Design review of a minibinder against UPF0102 protein KDK36_16660

A phenylalanine ends the chain of the target, UPF0102 protein KDK36_16660 from a Leptospiraceae bacterium, and lay within the site covered by an 89-residue minibinder. The starting design met this tail and the nearby strand, loop and helix surfaces mainly through its first and third helices. All structures and changes in binding described here were computed, not measured.

Target sequence: MSTTSAGKEGEVLAVQYLLQLGHSVLEQNFRNKTGEIDIISLKEGTIFFVEVKTWQKNFIHPLESFTNSKMNKMRNLAGYFFYKKNWKERDYLVSFCLIFINRGEVEFHKDLF

Starting binder: PLTPKQKIKKKAQKTVGEINILARSAPDPKTVDVEEIAKKFGVSSVEEYEAIVERFERSVKNWGGVDKVYEGFKYLLKRLKELLEEAKQ

In silico complex, binder last:
């Protein structure tokens, strides 16, 4: 995850956006040795595992960063999240998501996989 | 615990999740056998297939900007809709 000012500002905007949509934010920057999930949120029985991307000049399509390796890492981190909370994944709906901060506008892509 | 309606959505979530991962990793996404995957997760009812189609339509929207994957996803969506129609009979 980027530690730049733009990356941190993008995560702040993403959290504010999710809060405005009625989500509860459960975690930010949830990580283990294999990777990180930027935001984990809850709304109406669904847990959202969210990657945040901020627009950059010469940026390629943001969904191209979702390689199979990235998808597998997110699934494994979601399992680790349920383990740490002592929650059973079978008791929740799950969505793997991208929030794209595109020059002040927010795109929320749910159910990527 | 999940309600009966939420259990249908959970099954769709797992089924579509598997389809997405396999379609992204395959040299040709059209070779993914969505019927076999649906059977793996015990999908049998019209309501379950409806939930799968609804969720996979979002996959087609999400990957619409990635032309190579998009055509394969459109084909798989067509196959899932055919399975839904078969389930209605």
């Amino acid at each position: 995850m980027s530690t730049t000012s733009a990356g941190k500002e993008g995560e702040v905007l993403a959290v504010q956006y999710l809060l405005q949509l009625g989500h509860s934010v459960l975690e930010q920057n949830f990580r283990n040795k294999t990777g990180e999930i930027d935001i984990i949120s809850l709304k109406e029985g669904t847990i959202f595992f969210v990657e945040v991307k901020t627009w950059q000049k010469n940026f390629i399509h943001p969904l191209e960063s979702f390689t199979n390796s990235k998808m597998n890492k997110m699934r494994n981190l979601a399992g680790y999240f349920f383990y740490k909370k002592n929650w059973k994944e079978r008791d929740y709906l799950v969505s793997f998501c991208l929030i794209f901060i595109n020059r002040g506008e927010v795109e929320f892509h749910k159910d990527l996989f | 615990p999940l309600t009966p309606k939420q259990k249908i959505k959970k099954k769709a979530q797992k089924t579509v999740g598997e389809i997405n991962i396999l379609a992204r990793s395959a040299p040709d996404p059209k070779t993914v056998d969505v019927e076999e995957i649906a059977k793996k997760f015990g999908v049998s009812s019209v309501e379950e297939y409806e939930a799968i189609v609804e969720r996979f339509e979002r996959s087609v929207k999400n990957w619409g900007g990635v032309d190579k994957v998009y055509e394969g996803f459109k084909y798989l969506l067509k196959r899932l809709k055919e399975l839904l129609e078969e389930a209605k009979q």

Each candidate made one swap in the incumbent, meaning the best binder up to that point.

Candidate 1. The swap p.Gln13Arg replaced a first-helix glutamine that lay against target Val94 and hydrogen-bonded to its backbone. It was predicted to impair binding and was dropped. Arginine only grazed Val94, and binder Ile21 left target Met71. Losing the backbone bond probably outweighed new contacts from binder Lys10 and Asn20 to target Arg90 and Leu112, respectively.

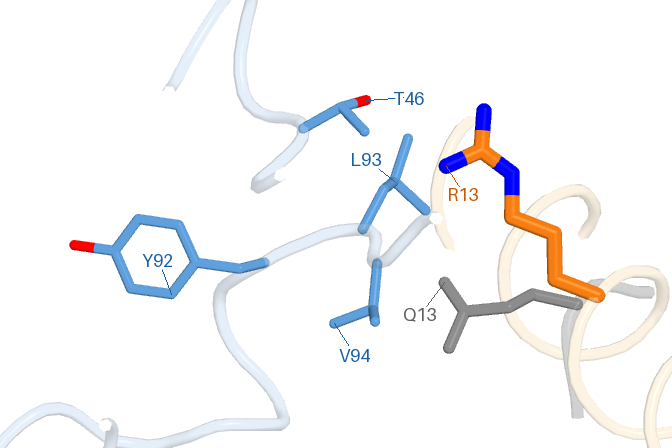
The swap p.Gln13Arg is shown near target Tyr92, Leu93 and Val94, with the old side chain gray, the new one orange and target residues blue. Each close-up shows one of several predicted models, with close polar atoms joined by dashes; only those that persist from model to model count as bonds in the text.

Candidate 2. In the third helix, p.Arg58Tyr exchanged an arginine that formed a salt bridge with target Asp111. By the model, this candidate was less likely to bind. Tyrosine hardly reached the aspartate, although binder Asn20 gained a hydrogen bond to the backbone of target Leu112. A neutral ring apparently could not replace the charge pair, and Arg58 stayed.

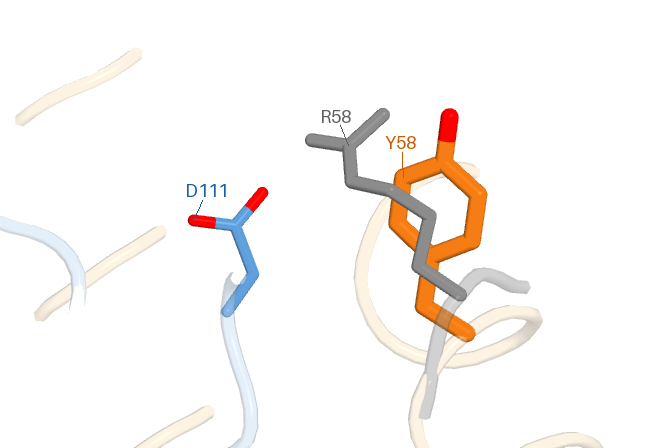
The swap p.Arg58Tyr is shown beside target Asp111.

Candidate 3. Before p.Arg55Lys, this third-helix arginine rested on target Asp111, formed a salt bridge with it and hydrogen-bonded to the backbone of target Val94. The predicted effect was negative, so the incumbent stood. Lysine kept only the salt bridge. Charge alone seemed insufficient here, since arginine's broad guanidinium group can engage neighbouring partners that lysine's amine struggles to span.

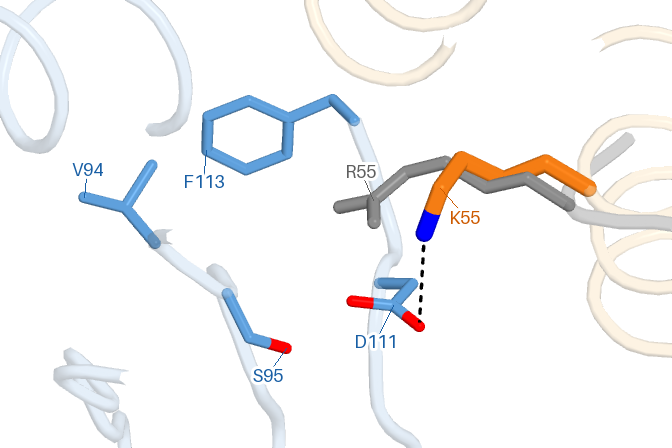
Target Val94, Ser95, Asp111 and Phe113 are drawn around p.Arg55Lys.

Candidate 4. With p.Ile21Tyr, an aromatic ring replaced a first-helix isoleucine that touched target Met71. The swap was predicted to be tolerated, with no clear gain, and was not kept. Tyrosine settled against target Asn68, which also hydrogen-bonded to binder Ser25, while binder Gln13 met target Leu93. The old and new contacts were probably of similar worth.

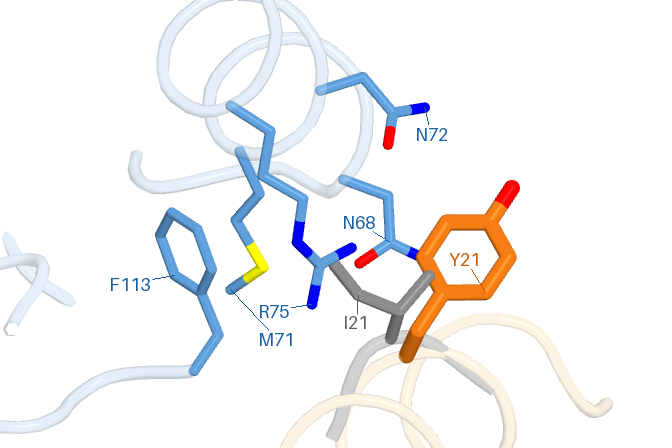
The swap p.Ile21Tyr is shown among target Asn68, Met71, Asn72, Arg75 and Phe113.

Candidate 5. The swap p.Lys10Glu reversed the charge of a first-helix lysine that lay along target Leu93 and hydrogen-bonded to the backbones of target Glu89 and Tyr92. It was predicted to be severely damaging and was discarded. Glutamate lost those bonds and scarcely met Leu93. A likely reason was that backbone carbonyls need a hydrogen-bond donor, which a carboxylate cannot supply.

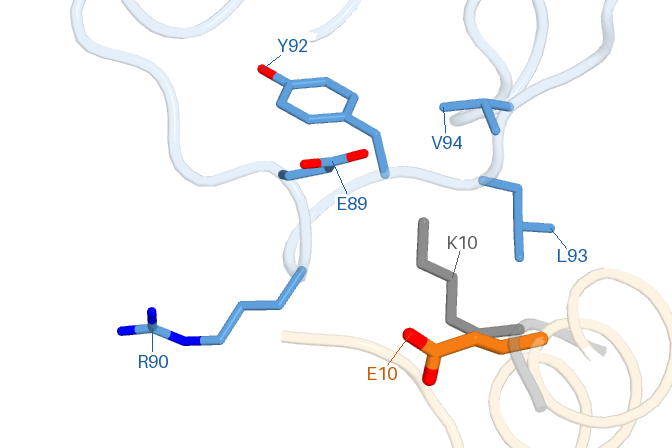
Target Glu89, Arg90, Tyr92 and Leu93 are drawn around p.Lys10Glu.

Candidate 6. In p.Gln13Glu, an acid of similar shape replaced the glutamine that touched target Val94 and bonded to its backbone. This was predicted to improve binding, and the candidate became the incumbent. Glutamate preserved the Val94 contacts but sat near the like charge of target Glu89, and binder Ile21 lost target Met71. A charged acceptor might strengthen the backbone bond, though the contacts alone did not explain the gain.

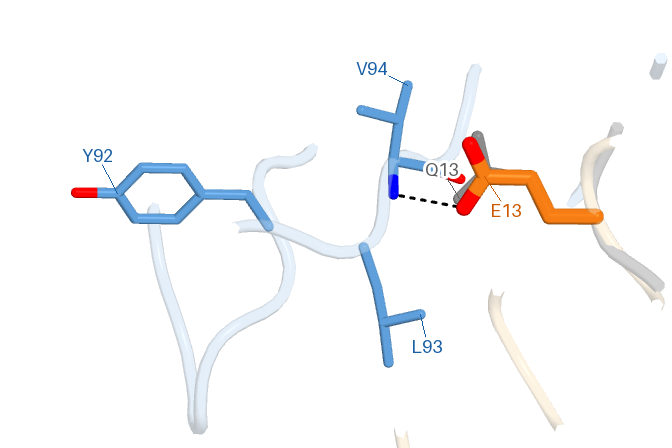
The swap p.Gln13Glu is shown beside target Tyr92, Leu93 and Val94.

Candidate 7. In the binder's opening loop, p.Leu2His replaced a leucine nestled against target Asp91 and Tyr92. The model made this candidate far less likely to bind, and leucine stayed. Histidine touched target Arg90 and Asp91 and bonded to the Arg90 backbone, but left Tyr92. Binder Trp63 also lost target Phe66 and Met71, while binder Ile21 regained Met71. The new polar bond probably could not repay the lost nonpolar packing.

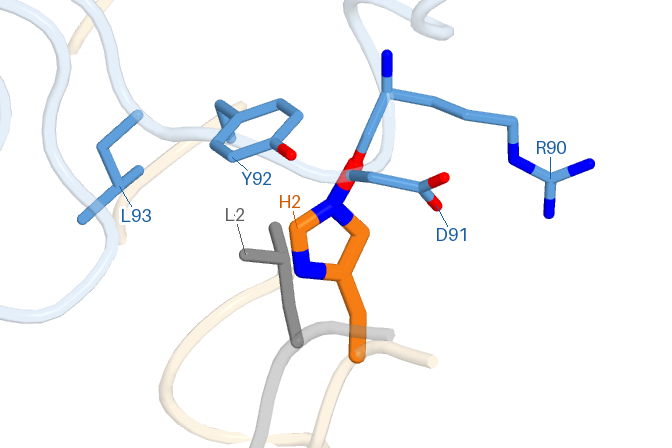
Target Arg90, Asp91, Tyr92 and Leu93 are drawn around p.Leu2His.

Candidate 8. The swap p.Lys68Pro changed a binder loop lysine that had no lasting contact with the target. It was predicted to be harmless but no real help, so the incumbent remained. Proline made no stable contact either, consistent with a position outside the interface.

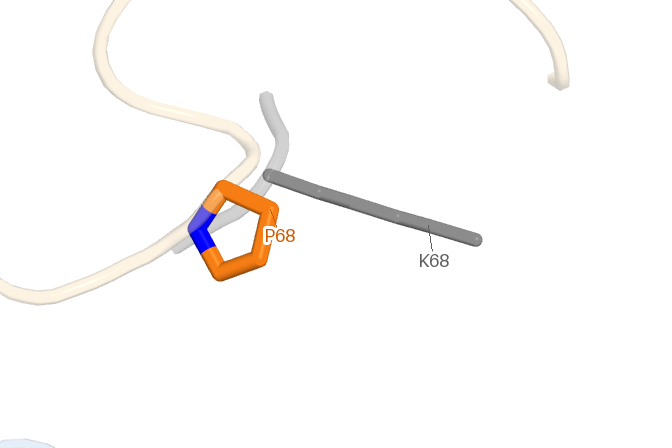
The swap p.Lys68Pro is shown with no target residue near enough to draw.

Candidate 9. With p.Lys10Ser, a short polar side chain replaced the lysine that reached across target Leu93 to the Glu89 and Tyr92 backbones. The predicted effect was strongly negative, and the swap was dropped. Serine made none of those bonds and only brushed Leu93, although binder Ile21 recovered target Met71 and binder Glu13 no longer sat close to target Glu89. Together with the glutamate result, this suggested that position 10 needed a long, positively charged donor.

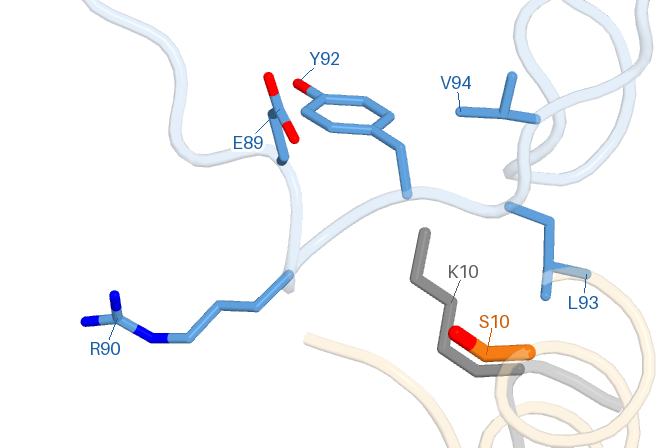
The swap p.Lys10Ser is shown near target Glu89, Arg90, Tyr92 and Leu93.

Candidate 10. On the first helix, p.Lys14Tyr replaced a lysine that only skimmed target Glu89. It was predicted to be advantageous and joined Glu13 in the incumbent. Tyrosine hydrogen-bonded to Glu89, and binder Ser59 gained a bond to the backbone of target Leu112, while binder Trp63 lost target Met71. The rigid ring may have presented its hydroxyl more steadily than the flexible lysine had presented its charge.

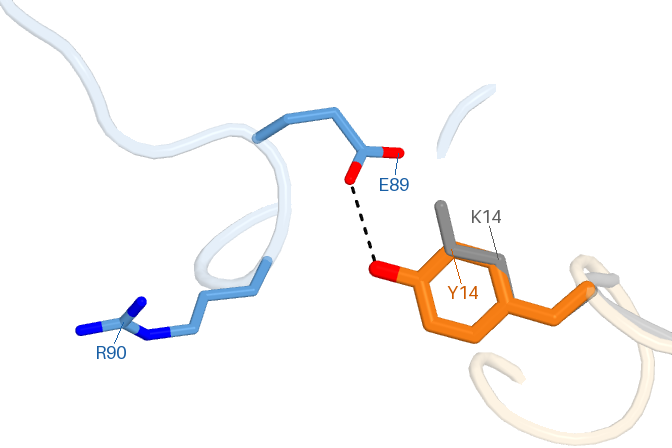
Target Glu89 and Arg90 are drawn beside p.Lys14Tyr.

Candidate 11. The swap p.Glu13Arg reversed the charge of the glutamate that bonded to the target's Val94 backbone close to Glu89. Binding was predicted to be greatly impaired, and Glu13 stayed. Arginine formed a salt bridge with Glu89 and still touched Val94, but lost the backbone bond. Among other shifts, binder Lys10 lost the salt bridge it had by then with Glu89, along with its packing on target Leu93. As in the first candidate, the missing backbone bond was a likely cause, perhaps compounded by competition with Lys10.

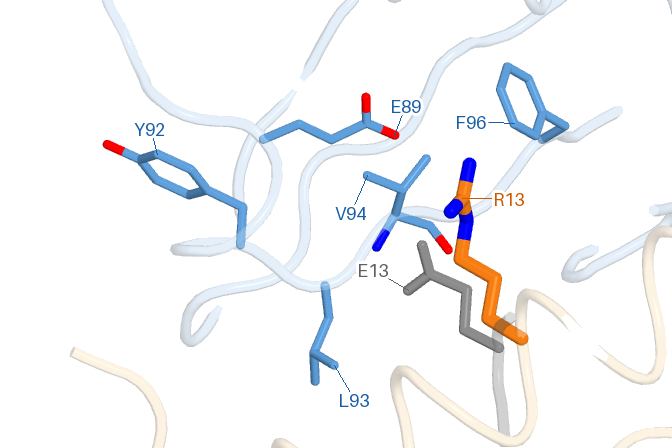
The swap p.Glu13Arg is shown among target Glu89, Tyr92, Leu93, Val94 and Phe96.

Candidate 12. The swap p.Leu2His was made again, now alongside binder Tyr14, removing the leucine that rested on target Asp91 and Tyr92. It was predicted to be very harmful and was discarded. This time the binder could not be placed reliably on the target, so no new contacts could be read. The outcome agreed with a need for leucine's packing.

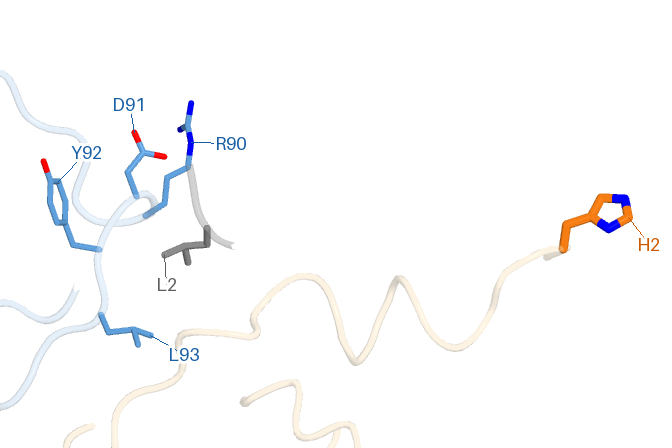
The p.Leu2His variant is laid onto the earlier design's pose beside target Arg90, Asp91, Tyr92 and Leu93.

Candidate 13. With p.Glu13Leu, a nonpolar side chain replaced the acid that lay near target Glu89 and bonded to the Val94 backbone. By the model, the candidate was much less likely to bind, and the incumbent held. Leucine touched Val94 without a hydrogen bond, and binder Lys10 lost its salt bridge to Glu89. Added packing elsewhere, on target Arg90 and Leu112, did not compensate. Like arginine, leucine lacks a side-chain acceptor, which was probably what this position required.

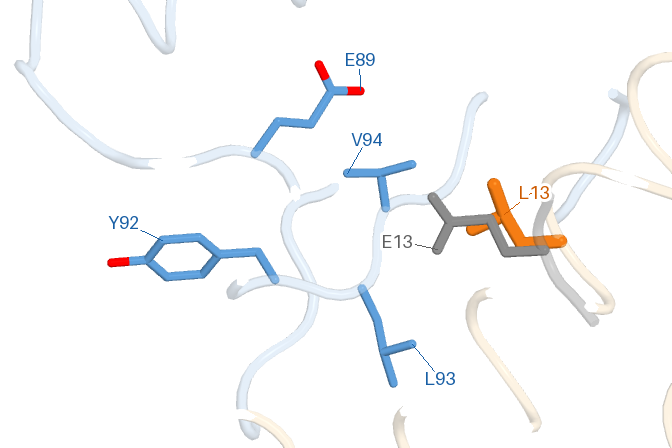
Target Glu89, Tyr92, Leu93 and Val94 are drawn around p.Glu13Leu.

Candidate 14. The swap p.Arg58Met put a long, uncharged side chain in place of the third-helix arginine paired with target Asp111. It was predicted to be harmful and was not kept. Methionine found no stable partner, and binder Ser59 lost its bond to target Leu112, although binder Arg24 gained bonds to target Asn68 and the Phe66 backbone. As with tyrosine, the missing positive charge was the simplest explanation.

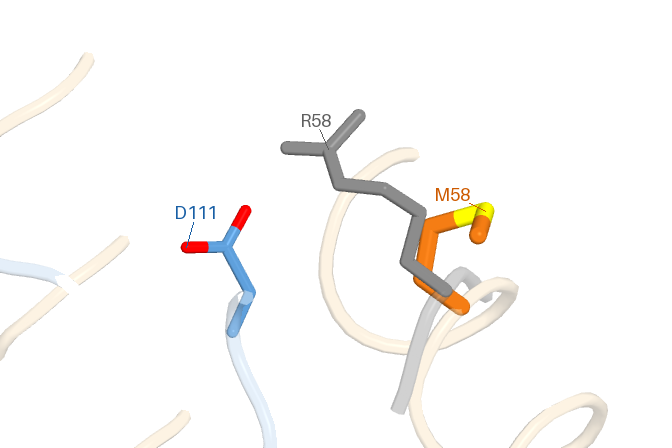
The swap p.Arg58Met is shown beside target Asp111.

Candidate 15. The swap p.Lys68Pro was repeated on the incumbent carrying Tyr14, where the loop lysine still had no lasting target contact. The predicted effect was positive, and proline was carried forward. It remained off the interface, but binder Ser59 gained a bond to the backbone of target Asp111, the backbone of binder Asn62 bonded to target His109, and binder Trp63 regained target Met71. Binder Asn62 and Val66 lost packing on target Leu112 and Glu64, respectively. Proline may have stiffened the loop and adjusted the adjoining helix, though why it helped only in this background was unclear.

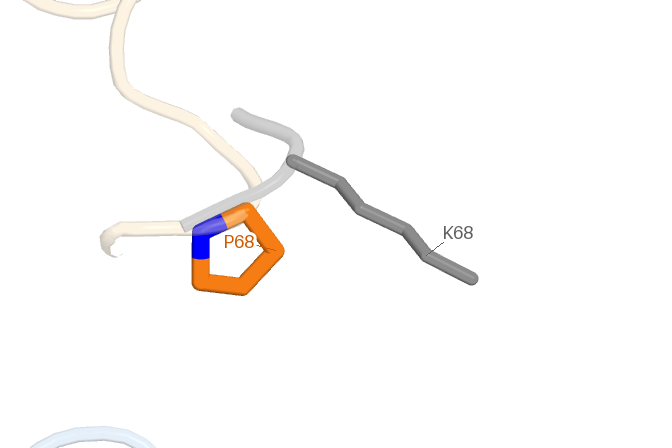
The swap p.Lys68Pro is shown without target residues, as none lies close enough.

Candidate 16. In the opening loop, p.Leu2Val shortened the side chain lying against target Asp91 and Tyr92. This was predicted to be highly damaging, so leucine remained. The model gave no dependable placement from which to read contacts. Taken with histidine, the result suggested that leucine's reach and shape mattered as well as its nonpolar character.

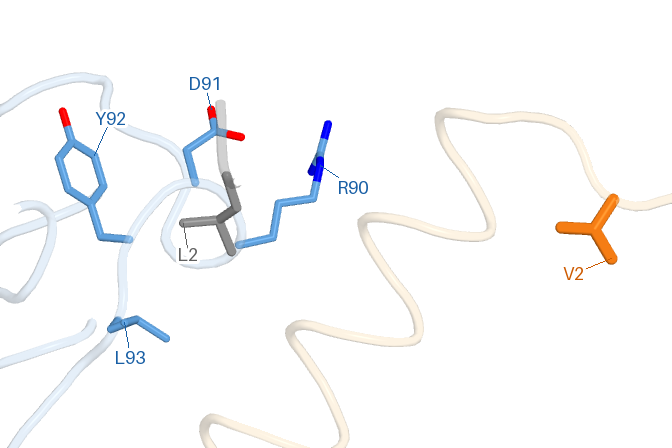
The p.Leu2Val variant is laid onto the earlier design's pose near target Arg90, Asp91, Tyr92 and Leu93.

Candidate 17. The swap p.Asn20Arg lengthened a first-helix residue that leaned on the target's terminal Phe113. It was predicted to impair binding and was dropped. Arginine kept that contact and added a hydrogen bond to the backbone of target Leu112, while binder Arg24 bonded to target Asn68 through its side chain instead of its backbone. These contacts did not account for the decline.

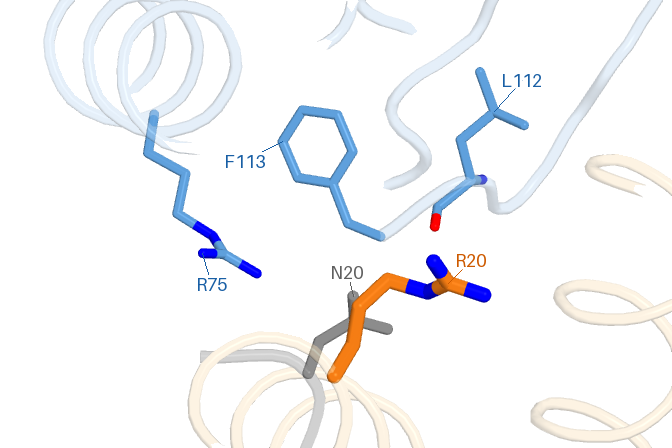
Target Arg75, Leu112 and Phe113 are drawn around p.Asn20Arg.

Candidate 18. With p.Val66Thr, a hydroxyl replaced a methyl group on a loop valine that touched target His61 and Leu63. The candidate was less likely to bind, by the model, and valine stayed. Threonine held no lasting contact. Binder Asn62 gained contacts with target His109 and Leu112, but binder Lys10 lost packing on target Glu89 and Tyr92, and binder Ser59 lost its bond to target Asp111. Since the two side chains are similar in shape, polarity was the likely problem.

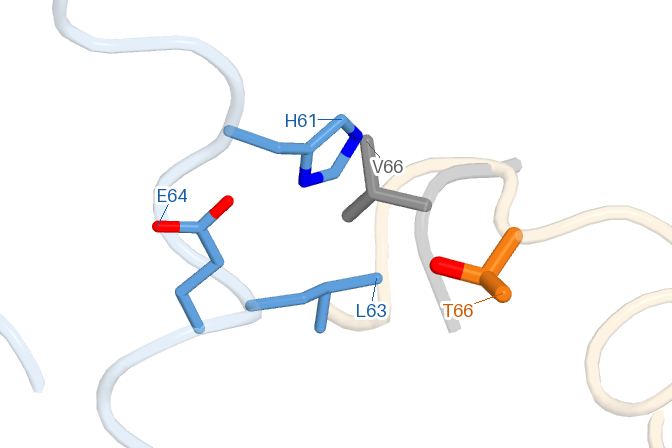
The swap p.Val66Thr is shown near target His61, Leu63 and Glu64.

Candidate 19. Early in the first helix, p.Gln6Lys replaced a glutamine that lay on target Leu93 and hydrogen-bonded to the backbone of target Glu44. The predicted effect was sharply negative, and the incumbent was retained. No trustworthy arrangement of the complex emerged, leaving the cause uncertain. Lysine may have been unable to reproduce the amide's bonding geometry.

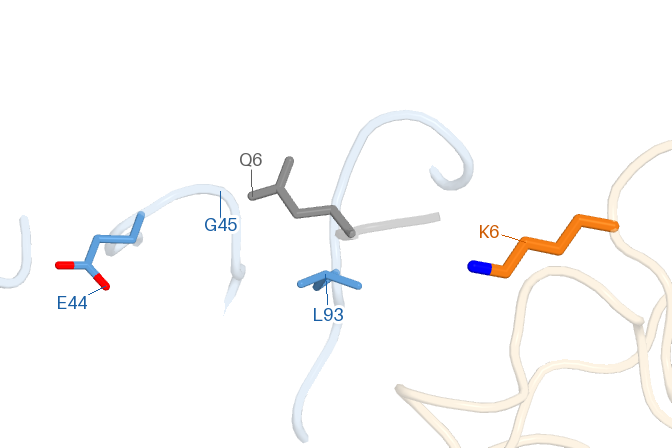
The p.Gln6Lys variant is laid onto the earlier design's pose beside target Glu44, Gly45 and Leu93.

The best design overall was candidate 15, which carried p.Gln13Glu, p.Lys14Tyr and p.Lys68Pro. By the model, it was far more likely to bind than the starting design, and its interface was predicted with confidence.

Final binder: PLTPKQKIKKKAEYTVGEINILARSAPDPKTVDVEEIAKKFGVSSVEEYEAIVERFERSVKNWGGVDPVYEGFKYLLKRLKELLEEAKQ

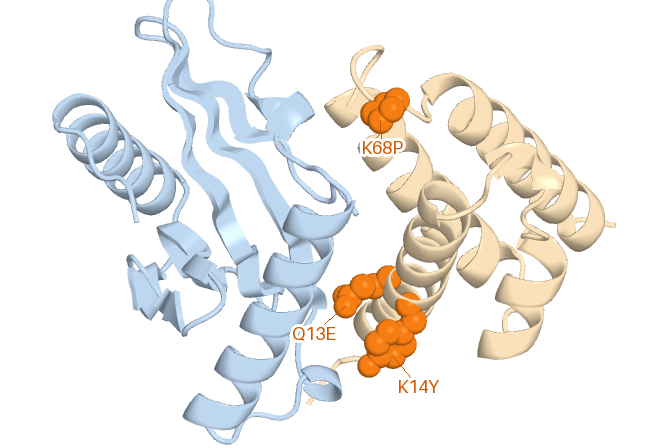
The whole final complex is shown with the target pale blue, the binder pale orange and the side chains that differ from the start as orange spheres.

The predictions favored a binder that engaged the target's backbone from Glu89 to Val94. On the binder's first helix, that meant a long, positive donor at Lys10, an acceptor at position 13, preferably glutamate, and Tyr14 bonding to the side chain of target Glu89. They also favored keeping binder Leu2 against target Asp91 and Tyr92, and the amide of binder Gln6 at the backbone of target Glu44. The largest predicted losses all came from swaps at binder positions 2, 6, 10 and 13.

Across the rest of the site, the predictions favored arginines at binder positions 55 and 58 facing target Asp111, and a nonpolar Val66 against target His61 and Leu63. Binder Pro68 was favored once Tyr14 was present, and position 21 accepted either isoleucine or tyrosine. Binder Trp63 lay against target Leu63, Phe66, Met71 and Leu112, but was never varied, so its contribution remained untested. The predictions went against giving up hydrogen bonds to the target's backbone around Val94, removing the charge at binder position 58, making positions 2 or 66 more polar, shortening Leu2, and placing arginine at positions 13 or 20, even where it added a salt bridge or hydrogen bond.